The target is large ribosomal subunit protein uL29 from Gammaproteobacteria.

Target sequence: MLAKEIREKSVKELITLLDETSIEYFKLKMQLTTGQLPTHRQVRESRKNIALIKTIINEKRLADGTE

Starting antibody Fv, numbered sequentially along each chain: VH: QVQLVQSGSELKKPGASVRISCKASGYVYDDDLMNWVRQAPGQGLEWMGWILIFVEVSTYAQAFTGRFVFSLDTSVNTAYLQINSLEAGDTAVYYCARYSFDPRYRWEYWGQGTLVTVSS VL: QSALTQPPSASGSPGQSVTISCTGTSSDIGGFNYVSWYQQHPGSAPKLIIYEVSKRPSGVPDRFSGSKSGNTASLTVSGLQAEDEADYYCSSVDTKMRFVFGGGTKLTVL

Co-folded model of the target and the binder:
Amino acid sequence: MLAKEIREKSVKELITLLDETSIEYFKLKMQLTTGQLPTHRQVRESRKNIALIKTIINEKRLADGTE
Amino acid sequence: QVQLVQSGSELKKPGASVRISCKASGYVYDDDLMNWVRQAPGQGLEWMGWILIFVEVSTYAQAFTGRFVFSLDTSVNTAYLQINSLEAGDTAVYYCARYSFDPRYRWEYWGQGTLVTVSS
Amino acid sequence: QSALTQPPSASGSPGQSVTISCTGTSSDIGGFNYVSWYQQHPGSAPKLIIYEVSKRPSGVPDRFSGSKSGNTASLTVSGLQAEDEADYYCSSVDTKMRFVFGGGTKLTVL
């Protein structure tokens, strides 16, 4: 997922996206661990997307002076 | 070896808040998942939700989507469960249970439990 | 609100085998290889005895074994000993990555 696409979303939308992506990450990790394999690349990309979404949420909150 | 040590028992009045700590020691991995589990007196185990440690994102079971808040302080390897607006029905033992996805430490580790008693 | 069904009790004599069932659906036990079993003695925290359907943590004796078939998981305790008298819980994960517990089984050693 591209940073540009993430930055186009509101903080509220990004919080929802973060929750959904974190559940998908856990699912991928569990399937990999138990031999119901996704690729290791899929797991790594999901982890990267989570980190990026969280970073952009924080950037938007700091820019707005909220919270 | 991973150990989870929880804070001591609490006696609270209805309407108060409580914060339970769960400190991890030994070999821990930031890709771990922390579960919180409730057991009311004489009852079975009830899953409350999990927090994914590396990003601090929480998922709550439907019955726990309000007054219950998971948080972390990764600088001291500690997870927290906060219960707001305590009710008599919150009287229970609360467990933290940490699961690591690392194959060397993959099995689940449980804290000793924290008894919270809510009485008038 | 337990999604997994266990018998409320089970019993056996010392040295015998006892099997405890845990029945769910295709969306949890049937869909994932992520069944855990816990042993809980009175006043103690639950102790993990089986994970990922059939695996034992270090220090759990091999007389504890786990399996599943379709939507039903089983814990078998062979060579039953007095200290095996405890409550036993199963758990799984569902399609929304929520954990679900069984209602528990009280195992009595006669």

Nothing here comes from a binding experiment; every structure and every effect is a prediction.

The first mutant combines heavy R106D with light G31T, V93L and M97D. In the starting design, heavy R106 hydrogen-bonds to the backbone of target T33, and light G31 makes a backbone hydrogen bond to target Q36. Light V93 touches target M30, while light M97 lies across target I23, F26, K27 and M30. The predicted effect is strongly negative, so the start remains the baseline. No reliable pose emerges. A short, charged aspartate may cover M97's largely hydrophobic patch poorly, but no single mutation can be blamed.

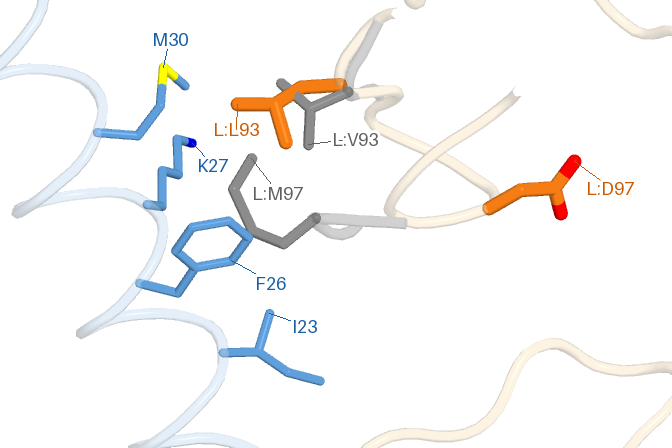
Light M97D and V93L laid onto the baseline pose near target I23, F26, K27 and M30, with old side chains gray, new ones orange and target residues blue. In every panel, a dashed line is a polar contact in that particular model; the text follows the consensus of the predictions, so the two can differ.

Heavy V55R is paired with heavy R106N, again replacing the arginine at target T33. V55, in CDR-H2, rests on target I50 and makes a backbone hydrogen bond to target K54. The calculation disfavors the pair. R55 moves to target L18, which heavy V57 stops touching, and N106 has no lasting contact. A long, positive side chain may be a poor substitute for valine beside a target lysine.

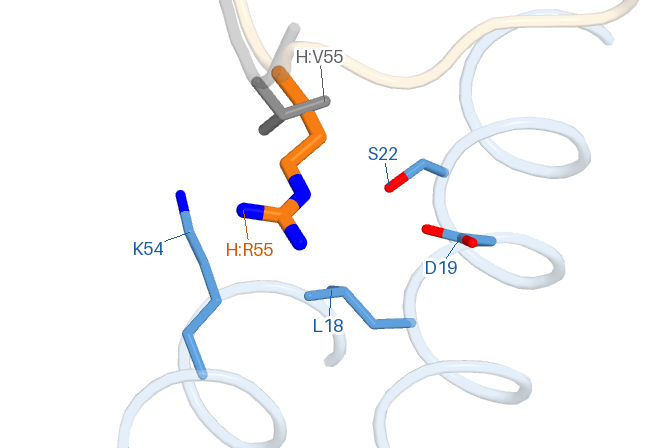
Heavy V55R near target L18, D19, S22 and K54, with the old binder laid onto the new pose.

Heavy L52Q and light F99N replace residues that lean on target Y25 and F26, respectively. Their predicted effect is negative. Q52 hydrogen-bonds to the backbone of target S22, N99 loses contact, and heavy W50 leaves target I23. The new hydrogen bond apparently cannot make up for the lost hydrophobic packing.

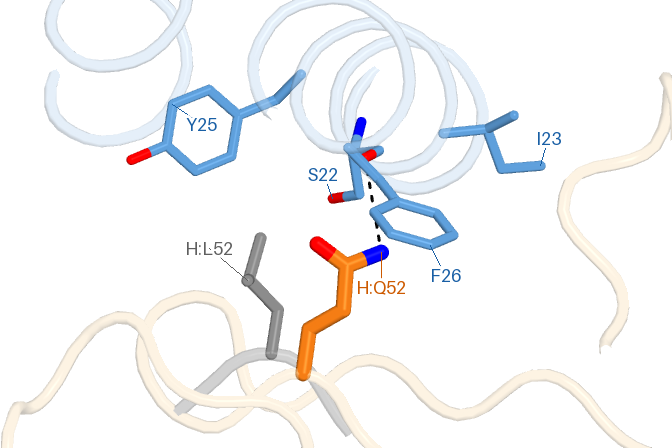
Heavy L52Q with target S22, I23, Y25 and F26.

Heavy E56G removes a side chain that only grazes target K54, and light V93I enlarges the CDR-L3 valine on target M30. The calculation is indifferent, and the baseline stands. I93 touches target F26 instead, while heavy F101 picks up M30, so the packing seems merely rearranged.

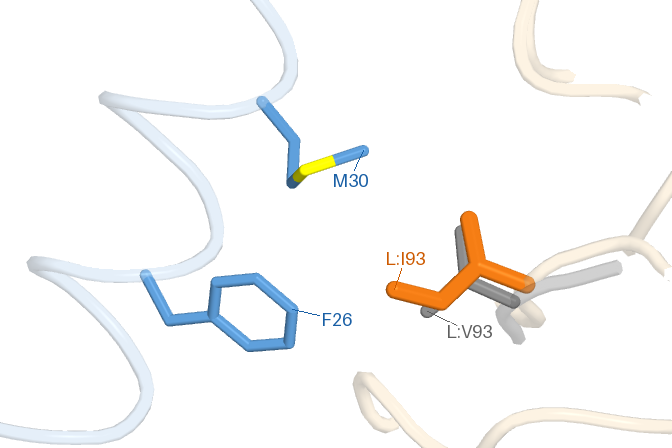
Light V93I with target F26 and M30.

Light V93I returns with light F32Y in CDR-L1; both original residues touch target M30. The predicted effect is neutral. Y32 keeps that contact and I93 again turns to target F26. The added hydroxyl appears to find no useful partner.

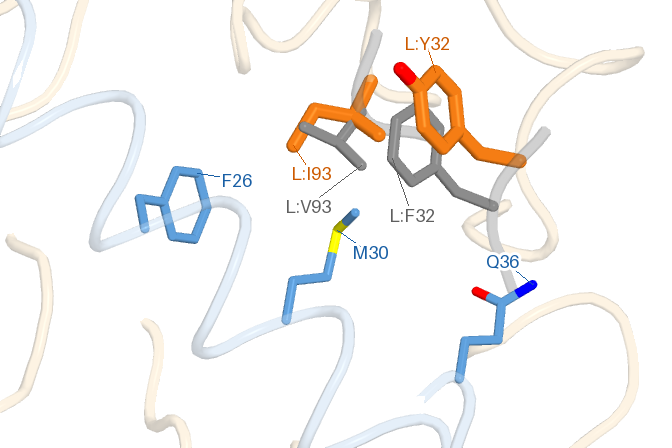
Light F32Y and V93I with target F26, M30 and Q36.

Heavy L52F, V55Q and F101I come together with light K96I. Heavy L52 and V55 touch target Y25 and I50, heavy F101 in CDR-H3 covers target F26 and K29, and light K96 brushes target I23. This mutant is strongly disfavored by the calculation. It yields no dependable pose, so contacts cannot explain the result, though reshaping several packing residues at once may be too disruptive.

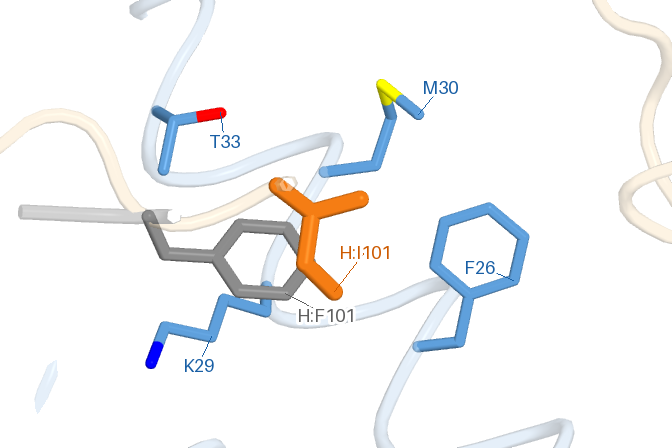
Heavy F101I with target F26, K29, M30 and T33.

Heavy R106Y alters the residue bonded to target T33, and light F99V shrinks a side chain resting on target F26. The predicted effect is negative. Y106 still touches T33, without the hydrogen bond, but V99 no longer reaches the target. As with light F99N, losing the ring beside F26 is a plausible cost.

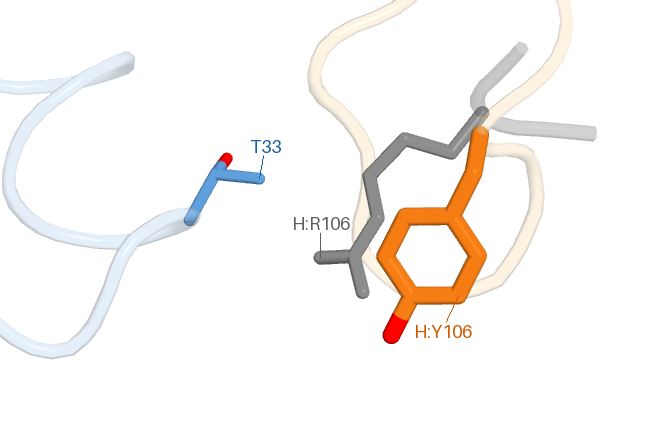
Heavy R106Y with target T33.

Heavy L33D, Y99S and F101N put small polar groups in place of larger side chains. L33 touches target F26, Y99 skims target T33, and F101 covers target F26 and K29. The calculation disfavors this set. The pose shifts: D33 stays against F26, S99 and N101 make no stable contact, and heavy D30 loses its salt bridge to target R47. The surface around F26 probably needs hydrophobic cover.

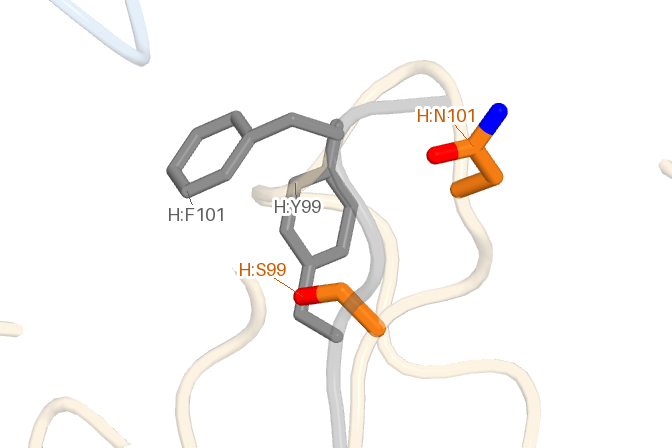
Heavy F101N and Y99S, with the old binder laid onto the new pose and no target residue near enough to draw.

Heavy R106G strips away the side chain at target T33, alongside light V93I at target M30. No real change is predicted, and the start is still the baseline. G106 loses the target, and I93 again meets target F26. Since V93I has already appeared in neutral mutants, the arginine's hydrogen bond looks dispensable.

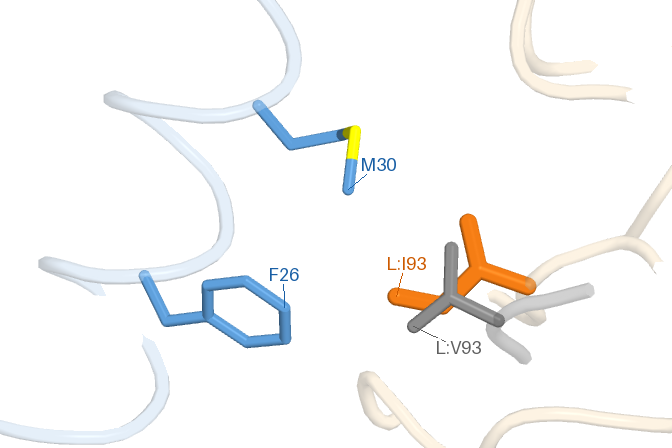
Light V93I with target F26 and M30.

Heavy L33F enlarges the CDR-H1 leucine on target F26, while heavy Y105L changes a CDR-H3 residue with no persistent contact. The predicted effect is positive, and both mutations enter the baseline. F33 spans target Y25 and F26, heavy F101 gains target M30, and light N33 gives up its backbone hydrogen bond to target Q36. L105 makes no steady contact here, so broader aromatic packing is the likelier explanation, though the mutations are not separated.

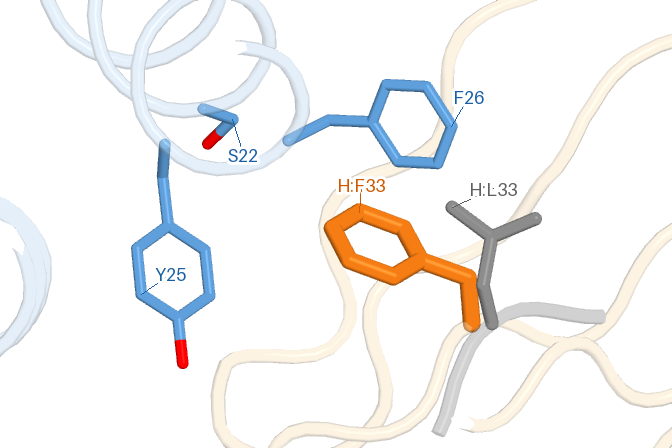
Heavy L33F with target S22, Y25 and F26.

Heavy V57W and D102S are combined with light G31A and F32Y. In the current baseline, heavy V57 touches target L18 and light F32 touches target M30, while the other two lack stable contacts. The calculation favors this mutant, which becomes the baseline. W57 spreads over target I15, L18 and D19 and hydrogen-bonds to D19; the other new residues stay clear of the target. Heavy L52 also gains target I50. Tryptophan may suit this helical surface because it offers both a broad hydrophobic face and a hydrogen-bond donor.

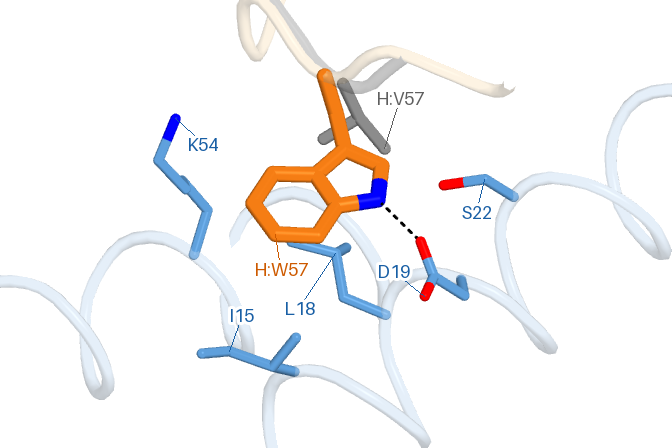
Heavy V57W with target I15, L18, D19, S22 and K54.

Heavy L52A trims a leucine now lodged among target S22, Y25 and I50, and heavy R104W replaces an arginine just skirting target T33 and T34. A large negative effect is predicted. Neither new residue holds a contact, heavy F54 comes off target Y25 and I50, and heavy D32 loses a salt bridge to target K29. The leucine may support the packing of its neighbors as well as its own.

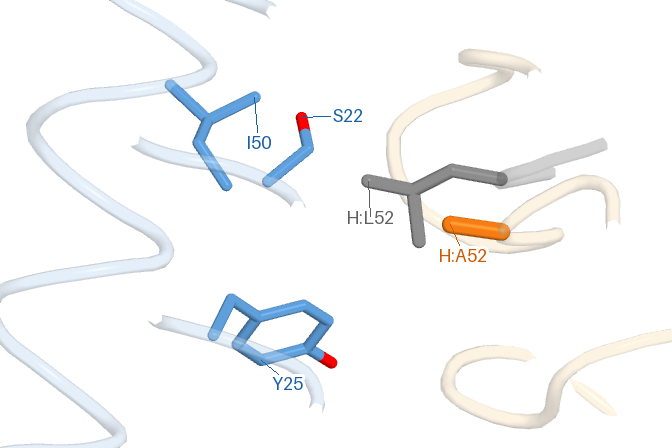
Heavy L52A with target S22, Y25 and I50.

Heavy R104Y, at that marginal site, accompanies light M97E and F99Y. Light M97 lies on target I23, F26, K27 and M30, and light F99 on target F26. The calculation has no preference, so the baseline is kept. Y104 makes no contact, Y99 retains F26, and E97 retains all but M30. Glutamate's methylene groups may preserve enough packing, and tyrosine keeps the ring.

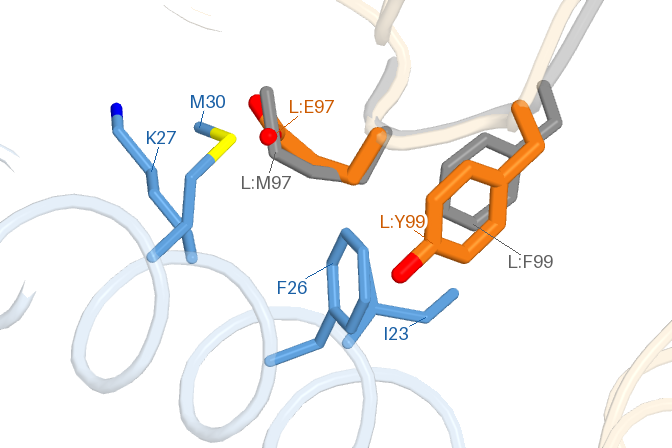
Light M97E and F99Y with target I23, F26, K27 and M30.

Heavy Y99F, F101I, R104K and L105F all fall in CDR-H3. Y99 touches target F26; F101 covers target F26, K29, M30 and T33; R104 grazes target T33 and T34; and L105 now reaches target F26 and M30. The predicted effect is negligible, and none is kept. I101 holds F26 and K29 and makes a backbone hydrogen bond to T33, while the other new residues lack contacts. Heavy P103 settles against target L32 and T33, perhaps compensating. Position 101 seems able to manage with a nonaromatic hydrophobe.

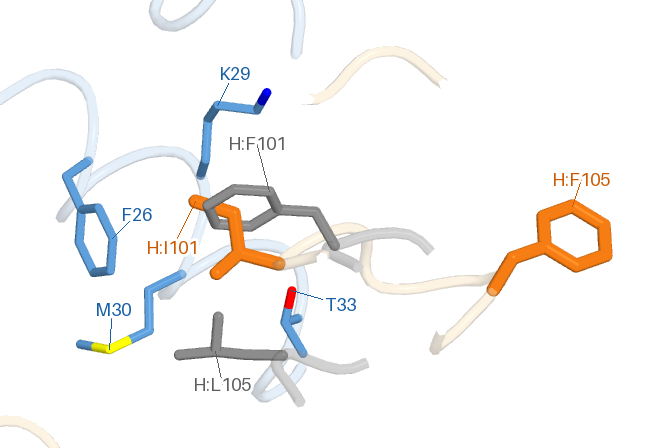
Heavy F101I and L105F with target F26, K29, M30 and T33.

Heavy D32W, T59I and F101G follow. D32 hydrogen-bonds to target Y25 and forms a salt bridge with target K29, T59 has no regular partner, and F101 covers the patch around target F26. This combination is disfavored by the calculation. W32 only leans on K29 and G101 loses the target, losses that probably outweigh the new packing of I59 on target D19 and I23.

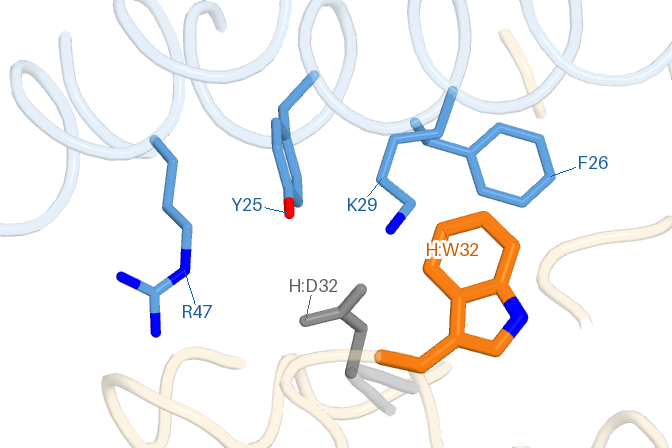
Heavy D32W with target Y25, F26, K29 and R47.

Heavy D31E, D32A and P103Y again change the aspartate bonded to target Y25 and K29. D31 is only marginally in touch with target K29, as is P103 with target T33. The predicted effect is negative. E31 makes no lasting contact, A32 merely brushes Y25, and Y103 stays marginal. Both mutants lacking heavy D32 fall behind, suggesting that its charge and hydrogen bond matter.

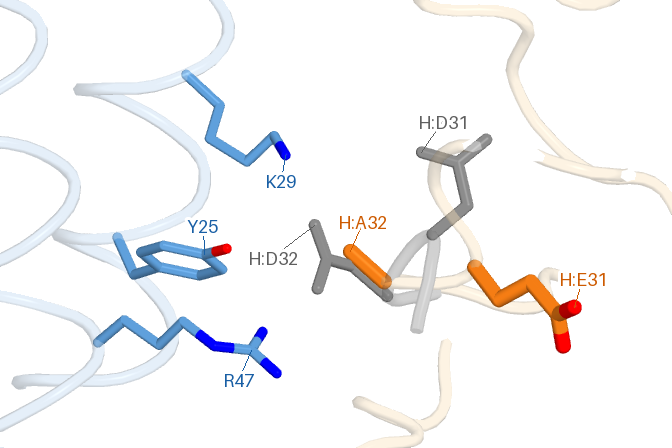
Heavy D32A and D31E with target Y25, K29 and R47.

Heavy S58A, T59I and R106G change residues that contribute little contact in this baseline: S58 grazes target D19, and the others have no stable partner. The calculation favors them, and all join the baseline. I59 again packs on target D19 and I23, while A58 and G106 stay off the target. Heavy F54 gains target A51 and heavy L105 gains target T33, although heavy W57 packs less against D19. Isoleucine plausibly helps by extending the hydrophobic cover to I23, but it is never tested alone.

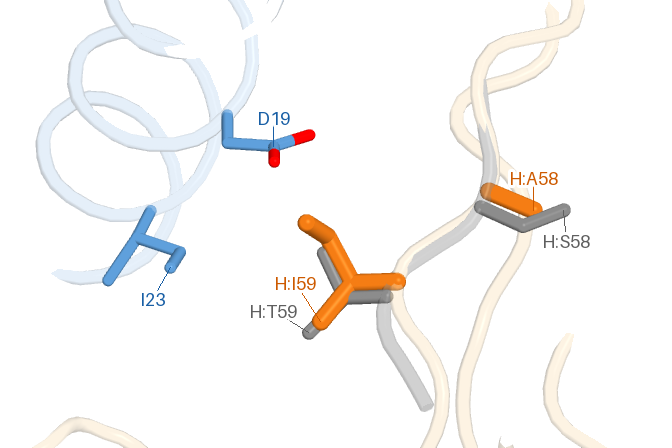
Heavy T59I and S58A with target D19 and I23.

Heavy F33L restores the original leucine where phenylalanine spans target Y25 and F26, and heavy L105P replaces a residue lying on target M30, T33 and T34. The predicted effect is negative. L33 reaches only F26, P105 hardly meets T33, and the salt bridge to target K29 passes from heavy D32 to heavy D31. Reduced packing at either site could be responsible, and proline may also constrain the loop.

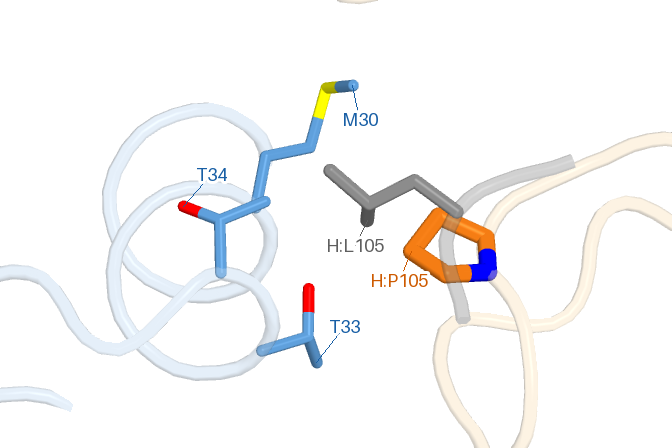
Heavy L105P with target M30, T33 and T34.

The best design is therefore the baseline carrying heavy L33F, V57W, S58A, T59I, D102S, Y105L and R106G with light G31A and F32Y. The calculation favors it strongly over the start and models its interface with confidence.

Final design: VH: QVQLVQSGSELKKPGASVRISCKASGYVYDDDFMNWVRQAPGQGLEWMGWILIFVEWAIYAQAFTGRFVFSLDTSVNTAYLQINSLEAGDTAVYYCARYSFSPRLGWEYWGQGTLVTVSS VL: QSALTQPPSASGSPGQSVTISCTGTSSDIGAYNYVSWYQQHPGSAPKLIIYEVSKRPSGVPDRFSGSKSGNTASLTVSGLQAEDEADYYCSSVDTKMRFVFGGGTKLTVL

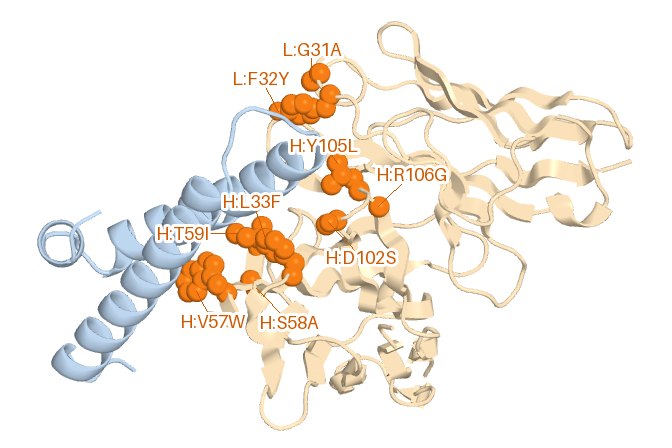
The whole final complex, with the target pale blue, the binder pale orange and side chains that differ from the start shown as orange spheres.

The predictions favor broad hydrophobic cover of this helical target, centered on target Y25, F26 and M30. That means an aromatic ring at heavy 33 and light 99, a sizable hydrophobe at heavy 101, and a long side chain at light 97. In CDR-H2, heavy L52, F54 and V55 cover target I50, with L52 and F54 also meeting Y25. Tryptophan at heavy 57 and isoleucine at heavy 59 extend the interface over target I15, L18, D19 and I23, and heavy L105 carries it to target T33 and T34. Acidic side chains belong opposite the target's positive charges, with heavy D32 at K29 and heavy D31 at R47.

The calculation disfavors mutants that replace heavy L52 or V55, remove heavy D32, or put small or polar nonaromatic residues at heavy 101 or light 99. Heavy 106, light 32 and light 93 appear more tolerant. Because every mutant carries several mutations, these preferences for individual positions remain inferences.